Fitting a nanobody to a DUF2325 domain-containing protein from Bacillota

This site posed a problem of mixed chemistry. It placed aromatic and aliphatic side chains, which favor burial, beside charged groups and exposed backbone, which need polar partners if a binder displaces their water. The target was a DUF2325 domain-containing protein from Bacillota, possibly just one domain of it. All structures and changes in binding here were computed, not measured.

Target sequence: MSSILIVGGDRLGVIPEKLRAFGYTKVNHISGRKTKMVKKQIPYETNSILILTDYVNHNMLYSIKKQAANQKIPVYFAKRSWAYIEQSLKA

Starting nanobody: QVQLQESGGGLVQAGGSLRLSCAASGSTSSIIRIGWYRQAPGKQRELVAVIIARSINYADSVKGRFTISRDNAKNTVYLQMDSLRPEDTAVYYCNAKASGYGVYEYWGQGTQVTVSS

Backbone model:
Amino acid sequence: MSSILIVGGDRLGVIPEKLRAFGYTKVNHISGRKTKMVKKQIPYETNSILILTDYVNHNMLYSIKKQAANQKIPVYFAKRSWAYIEQSLKA
Amino acid sequence: QVQLQESGGGLVQAGGSLRLSCAASGSTSSIIRIGWYRQAPGKQRELVAVIIARSINYADSVKGRFTISRDNAKNTVYLQMDSLRPEDTAVYYCNAKASGYGVYEYWGQGTQVTVSS
Repeated sequence: MSSILIVGGDRLGVIPEKLRAFGYTKVNHISGRKTKMVKKQIPYETNSILILTDYVNHNMLYSIKKQAANQKIPVYFAKRSWAYIEQSLKA
Repeated sequence: QVQLQESGGGLVQAGGSLRLSCAASGSTSSIIRIGWYRQAPGKQRELVAVIIARSINYADSVKGRFTISRDNAKNTVYLQMDSLRPEDTAVYYCNAKASGYGVYEYWGQGTQVTVSS
């Protein structure tokens, strides 16, 4: 199972469909809209994290990056468009 | 267009090791997903190991015994197969998915791996 968590953004458009086409069998999303959650837990068995830099809360970003480092999960950064995401996945 | 060529298959005794190679050529910079499938006689083709971007995943049946790796300079993906069992006998296929106008999928011709008792 290849699971990816998208952090940030509001509406994702075609992004989840395109990620599934490359074999991410589970696509989860934590919206970039303001949430007052003190801690946001990375979903169980997350293999990759995609951070959409356009609309992401600074405190949430810090928390997610720390959790990813502790669990050795690769993190990708991109603006919210498939062209930027694609480039980040190839790098 | 992407072309995939497998090599390294053969006959090996149970408990032995083999290393498969998949050389990619053509528009290889567009590849986001590359990996290995296998098909035993009378069975459906199944995923063995895959690299998607910088993440690796294995079928449960090969975890701990098989290792997938990539040499970007040579555009080659390897499958190191250790502690081989007769159940691993199959044709092994390299498979890639590349970005472009849509998602394009490519298959190699396959390489036979036979593990004897």

Numbering runs sequentially along each chain and follows no antibody scheme. Each variant was built on, and compared with, the best design so far, called the baseline.

1. The first variant put tryptophan in place of Ile32 and leucine in place of Asn57. In CDR1, Ile32 had rested against target Phe22, Leu89 and Lys90; in CDR2, Asn57 had touched target Met1 and hydrogen-bonded to its backbone. Swapping in the pair was predicted to leave a far weaker binder, with no reliable docking arrangement. Crowding by tryptophan or leucine's inability to hydrogen-bond could have been responsible. The baseline stayed.

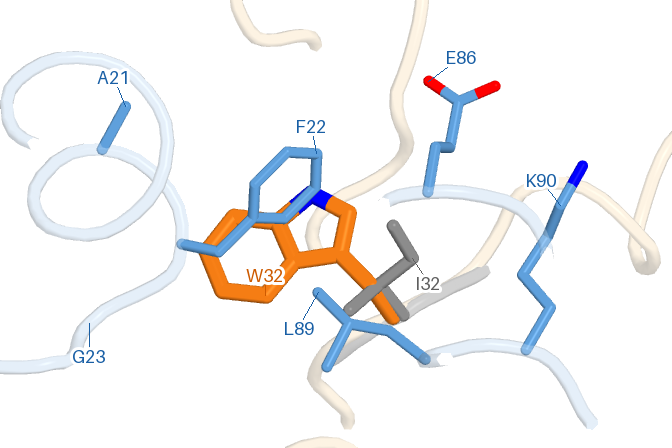
Tryptophan in place of Ile32, overlaid on the baseline pose near target Phe22, Leu89 and Lys90, with the old side chain gray, the new one orange and target residues blue. The close-ups each come from a single predicted structure, whose polar contacts are dashed; some don't hold up in repeat predictions, and the text doesn't count them.

2. Next came tyrosine in place of Arg54 and phenylalanine in place of Ser99. Arg54, in CDR2, had lain against target Tyr76, hydrogen-bonding to it through its own backbone and also bonding to the backbone of target Val75. Ser99, in CDR3, had touched and hydrogen-bonded to target Glu86. The interface was predicted to bind far worse, and its geometry became uncertain. Either ring might have disrupted a polar contact, and neither was kept.

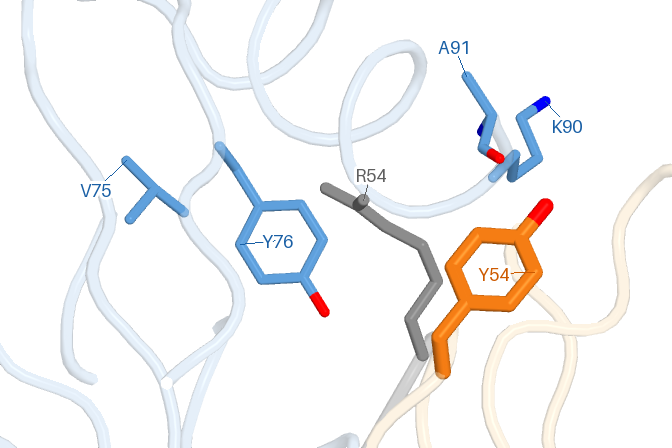
Tyrosine in place of Arg54, overlaid on the baseline pose near target Val75 and Tyr76.

3. Leucine in place of Arg54 altered only the residue contacting target Val75 and Tyr76. This variant lost much of its predicted affinity, lacked a trustworthy pose and was dropped. Leucine offers hydrophobic surface but no side-chain donor, which suggested that arginine's reach and polar tip mattered.

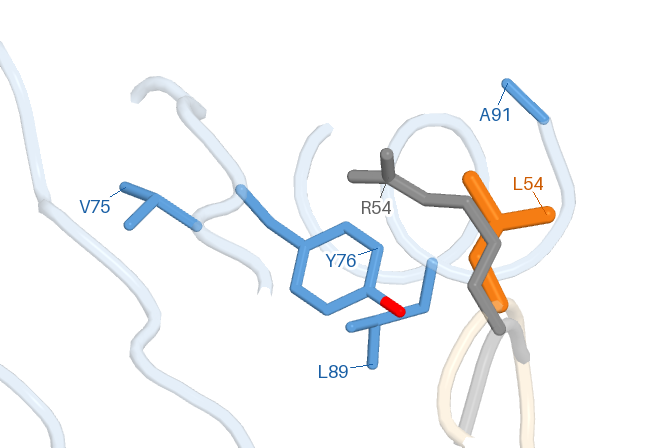
Leucine in place of Arg54, with target Val75, Tyr76 and Leu89.

4. This variant combined aspartate in place of Ser30, which had only grazed target Lys90, with phenylalanine in place of Ile32, the neighbor of target Phe22, Leu89 and Lys90. Predicted affinity declined steeply, and no dependable complex emerged. Aspartate might in principle attract the lysine, but its effect could not be separated from the ring's. Both were discarded.

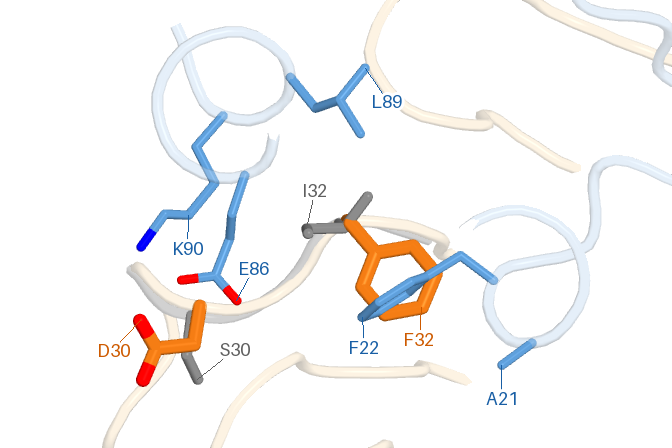
Aspartate in place of Ser30 and phenylalanine in place of Ile32, overlaid on the baseline pose near target Phe22, Leu89 and Lys90.

5. Tyrosine in place of Ser55 came with leucine in place of Val103. Ser55, in CDR2, had hydrogen-bonded to target Ser48, while Val103, in CDR3, had leaned on target Ala21 and Phe22. The verdict on predicted affinity was sharply down, with no credible placement on the target. Both substitutions added bulk, so crowding at either position was plausible. The baseline was unchanged.

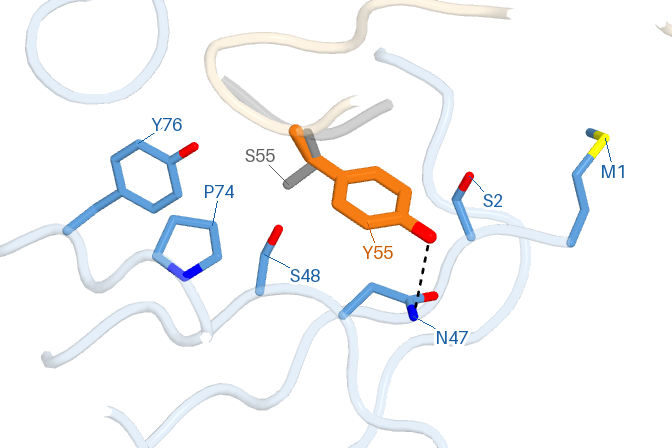
Tyrosine in place of Ser55, with target Asn47, Ser48 and Pro74.

6. Here the substitutions were leucine in place of Ser30, at the fringe near target Lys90, and lysine in place of Arg54, the partner of target Val75 and Tyr76. Swapping them in was expected to leave a weaker binder, so they were not kept. Leu30 still only brushed Lys90. Lys54 preserved the packing and backbone hydrogen bond with Tyr76 but lost the bond to Val75, while binder Ser55 gained one to the backbone of target Asn47. Lysine's shorter reach was a likely cause, although Leu30 could have contributed.

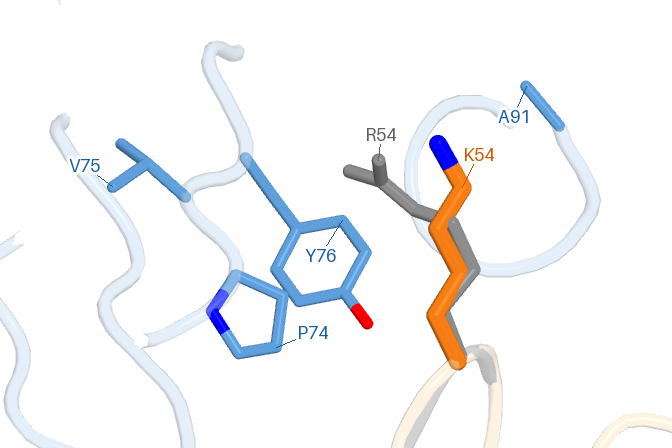
Lysine in place of Arg54, with target Pro74, Val75 and Tyr76.

7. Asparagine in place of Ser99 changed the residue that had touched and hydrogen-bonded to target Glu86. The modelled interface bound far worse, with no well-defined pose, and the variant was set aside. Asparagine can also donate hydrogen bonds, so its greater size or different geometry seemed the likelier problem.

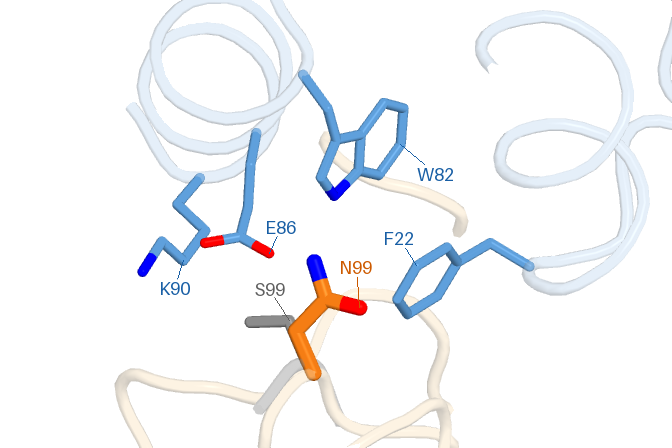
Asparagine in place of Ser99, overlaid on the baseline pose near target Phe22, Glu86 and Lys90.

8. Tyrosine in place of Arg33 changed a CDR1 residue that had made only glancing contact with target Phe22 and Gly23. The variant gained predicted affinity and became the baseline. Tyr33 settled against Gly23, although binder Lys97 lost its hydrogen bond to the backbone of target Ala21. Glycine leaves its backbone exposed, and a flat ring probably covered that surface better than a flexible, charged chain.

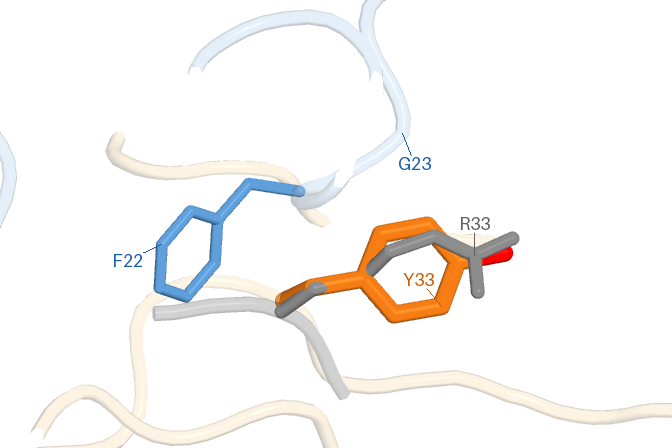
Tyrosine in place of Arg33, with target Phe22 and Gly23.

9. Tyrosine in place of Ile32 put a ring where isoleucine had met target Phe22, Leu89 and Lys90. Computed affinity declined heavily, and the binder could not be placed with confidence. A rigid ring may have been too large for the space among those side chains, so Ile32 stayed.

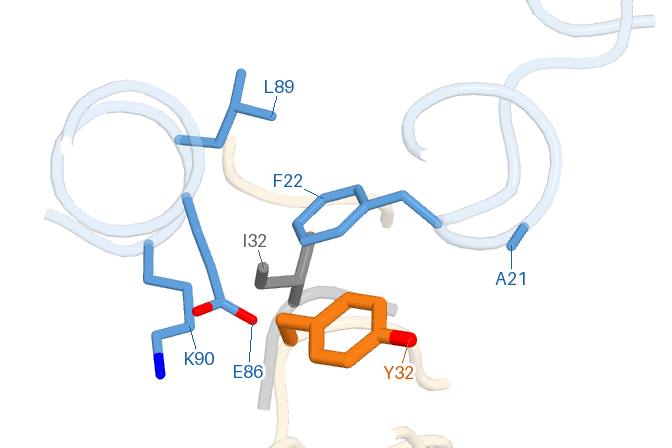
Tyrosine in place of Ile32, with target Phe22, Leu89 and Lys90.

10. Leucine in place of Ile52 rearranged a CDR2 side chain that had lain against target Gly23 and Tyr24. The call on predicted affinity was up, and this became the baseline. Leu52 touched the same residues, so the contacts did not explain the gain. Moving the branch point farther from the backbone may have eased the fit.

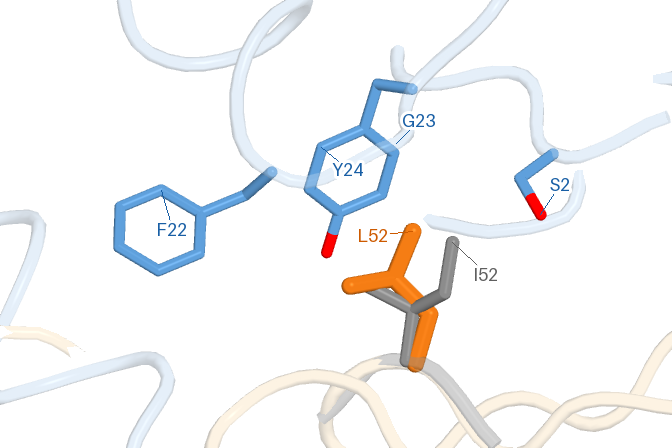
Leucine in place of Ile52, with target Gly23 and Tyr24.

11. Phenylalanine in place of Ile32 was now tried alone, at the contact with target Phe22, Leu89 and Lys90. Swapping it in was predicted to leave a much weaker binder with no settled pose, and it was rejected. Since phenylalanine lacks tyrosine's hydroxyl and fared similarly, the ring's bulk or shape was the probable obstacle, consistent with the earlier tryptophan variant.

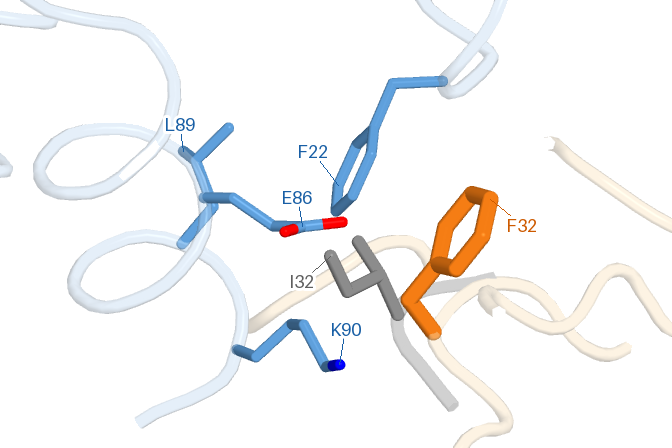
Phenylalanine in place of Ile32, with target Phe22, Leu89 and Lys90.

12. This variant paired alanine in place of Ser55 with serine in place of Asn57. In the current baseline, Ser55 had hydrogen-bonded to target Ser48 and the backbone of target Asn47, while Asn57 had simply touched target Met1. The interface was predicted to bind better, and both substitutions were carried forward. Ala55 gave up the hydrogen bonds and nestled against Asn47, while Ser57 bonded to the Met1 backbone and to target Ser2 and Asn47. Smaller side chains may have let this polar corner fit more closely, but neither could be credited alone.

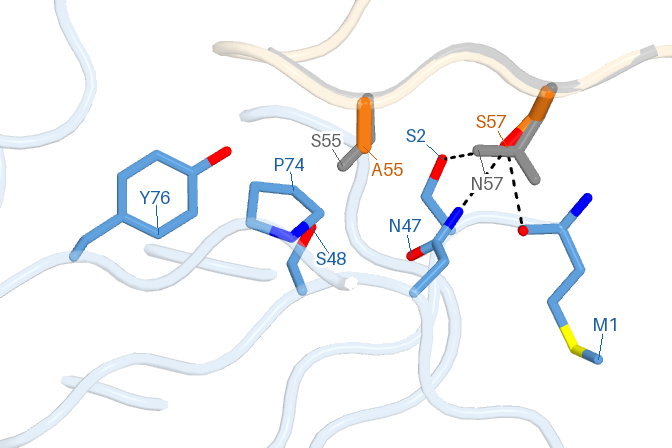
Alanine in place of Ser55 and serine in place of Asn57, with target Met1, Ser2, Asn47 and Ser48.

13. Aspartate in place of Arg54 reversed the charge on the residue hydrogen-bonded to target Val75 and Tyr76. The variant suffered a large loss of predicted affinity and had no convincing pose, so Arg54 remained. A short carboxylate cannot donate a hydrogen bond to a backbone carbonyl, the role arginine had presumably played at Val75.

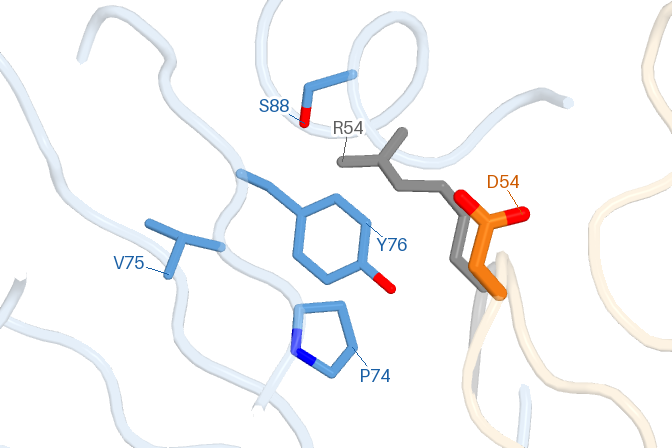
Aspartate in place of Arg54, overlaid on the baseline pose near target Val75 and Tyr76.

14. Alanine in place of Val103 trimmed the side chain resting on target Ala21 and Phe22. Predicted affinity declined, and valine was retained. Ala103 still reached both residues, but probably buried less of their hydrophobic surface.

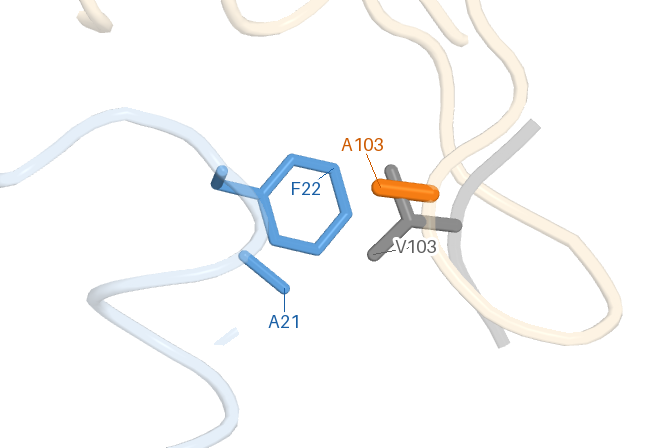
Alanine in place of Val103, with target Ala21 and Phe22.

15. Alanine in place of Ser99 removed the hydroxyl from a residue that by then touched target Glu86 and hydrogen-bonded to target Lys90. Predicted affinity read essentially flat, and the baseline kept its serine. Ala99 sat against Glu86 and target Phe22, while binder Arg54 gained a hydrogen bond to the backbone of target Ser88. Taken with the asparagine result, this suggested that small size mattered more here than hydrogen bonding.

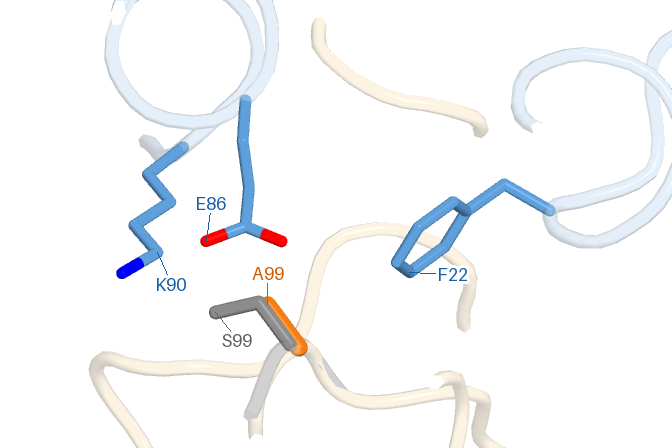
Alanine in place of Ser99, with target Phe22, Glu86 and Lys90.

16. Alanine in place of Tyr33, which had covered target Gly23, was combined with leucine in place of Arg54, which had engaged target Val75 and Tyr76. Swapping in both was predicted to leave a far weaker binder whose position was unresolved, and neither was kept. Leu54 alone had already been very damaging, so the cost of removing the ring could not be judged.

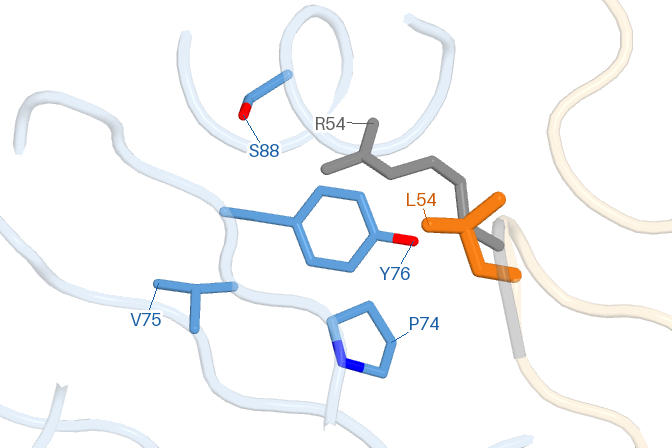
Leucine in place of Arg54, with target Val75, Tyr76 and Ser88.

The best design overall was variant 12, carrying Tyr33, Leu52, Ala55 and Ser57. It was predicted to bind far better than the starting nanobody, with a confidently modelled interface.

Final sequence: QVQLQESGGGLVQAGGSLRLSCAASGSTSSIIYIGWYRQAPGKQRELVAVILARAISYADSVKGRFTISRDNAKNTVYLQMDSLRPEDTAVYYCNAKASGYGVYEYWGQGTQVTVSS

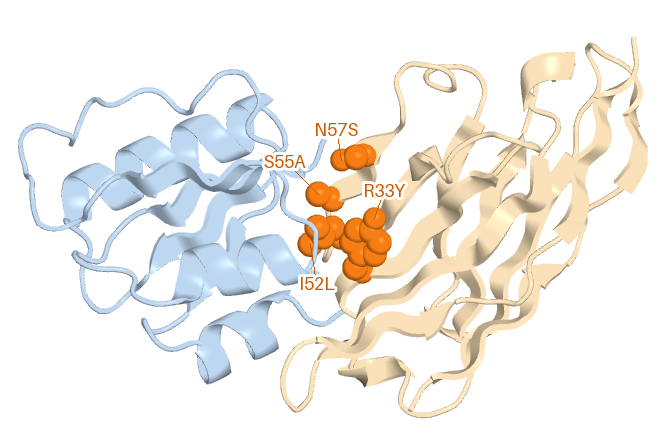
The whole final complex, with the target pale blue, the binder pale orange and the side chains that differ from the start as orange spheres.

For this target, the predictions favored compact hydrophobic packing alongside well-placed hydrogen bonds. On the binder, that meant Ile32 against target Phe22, Leu89 and Lys90, Val103 against Ala21 and Phe22, and Leu52 with the Tyr33 ring around Gly23. Ala53 and Lys97 also contacted this surface but were never varied. Position 54 was best served by arginine, a long donor able to lie along target Tyr76 and reach the Val75 backbone. Small residues suited the remaining contacts: serine or alanine at 99, and the Ala55 and Ser57 pair near target Asn47 and the N-terminus. The predictions argued against aromatic rings at 32, leucine or aspartate at 54, enlarging 99 even to asparagine, and trimming 103 to alanine.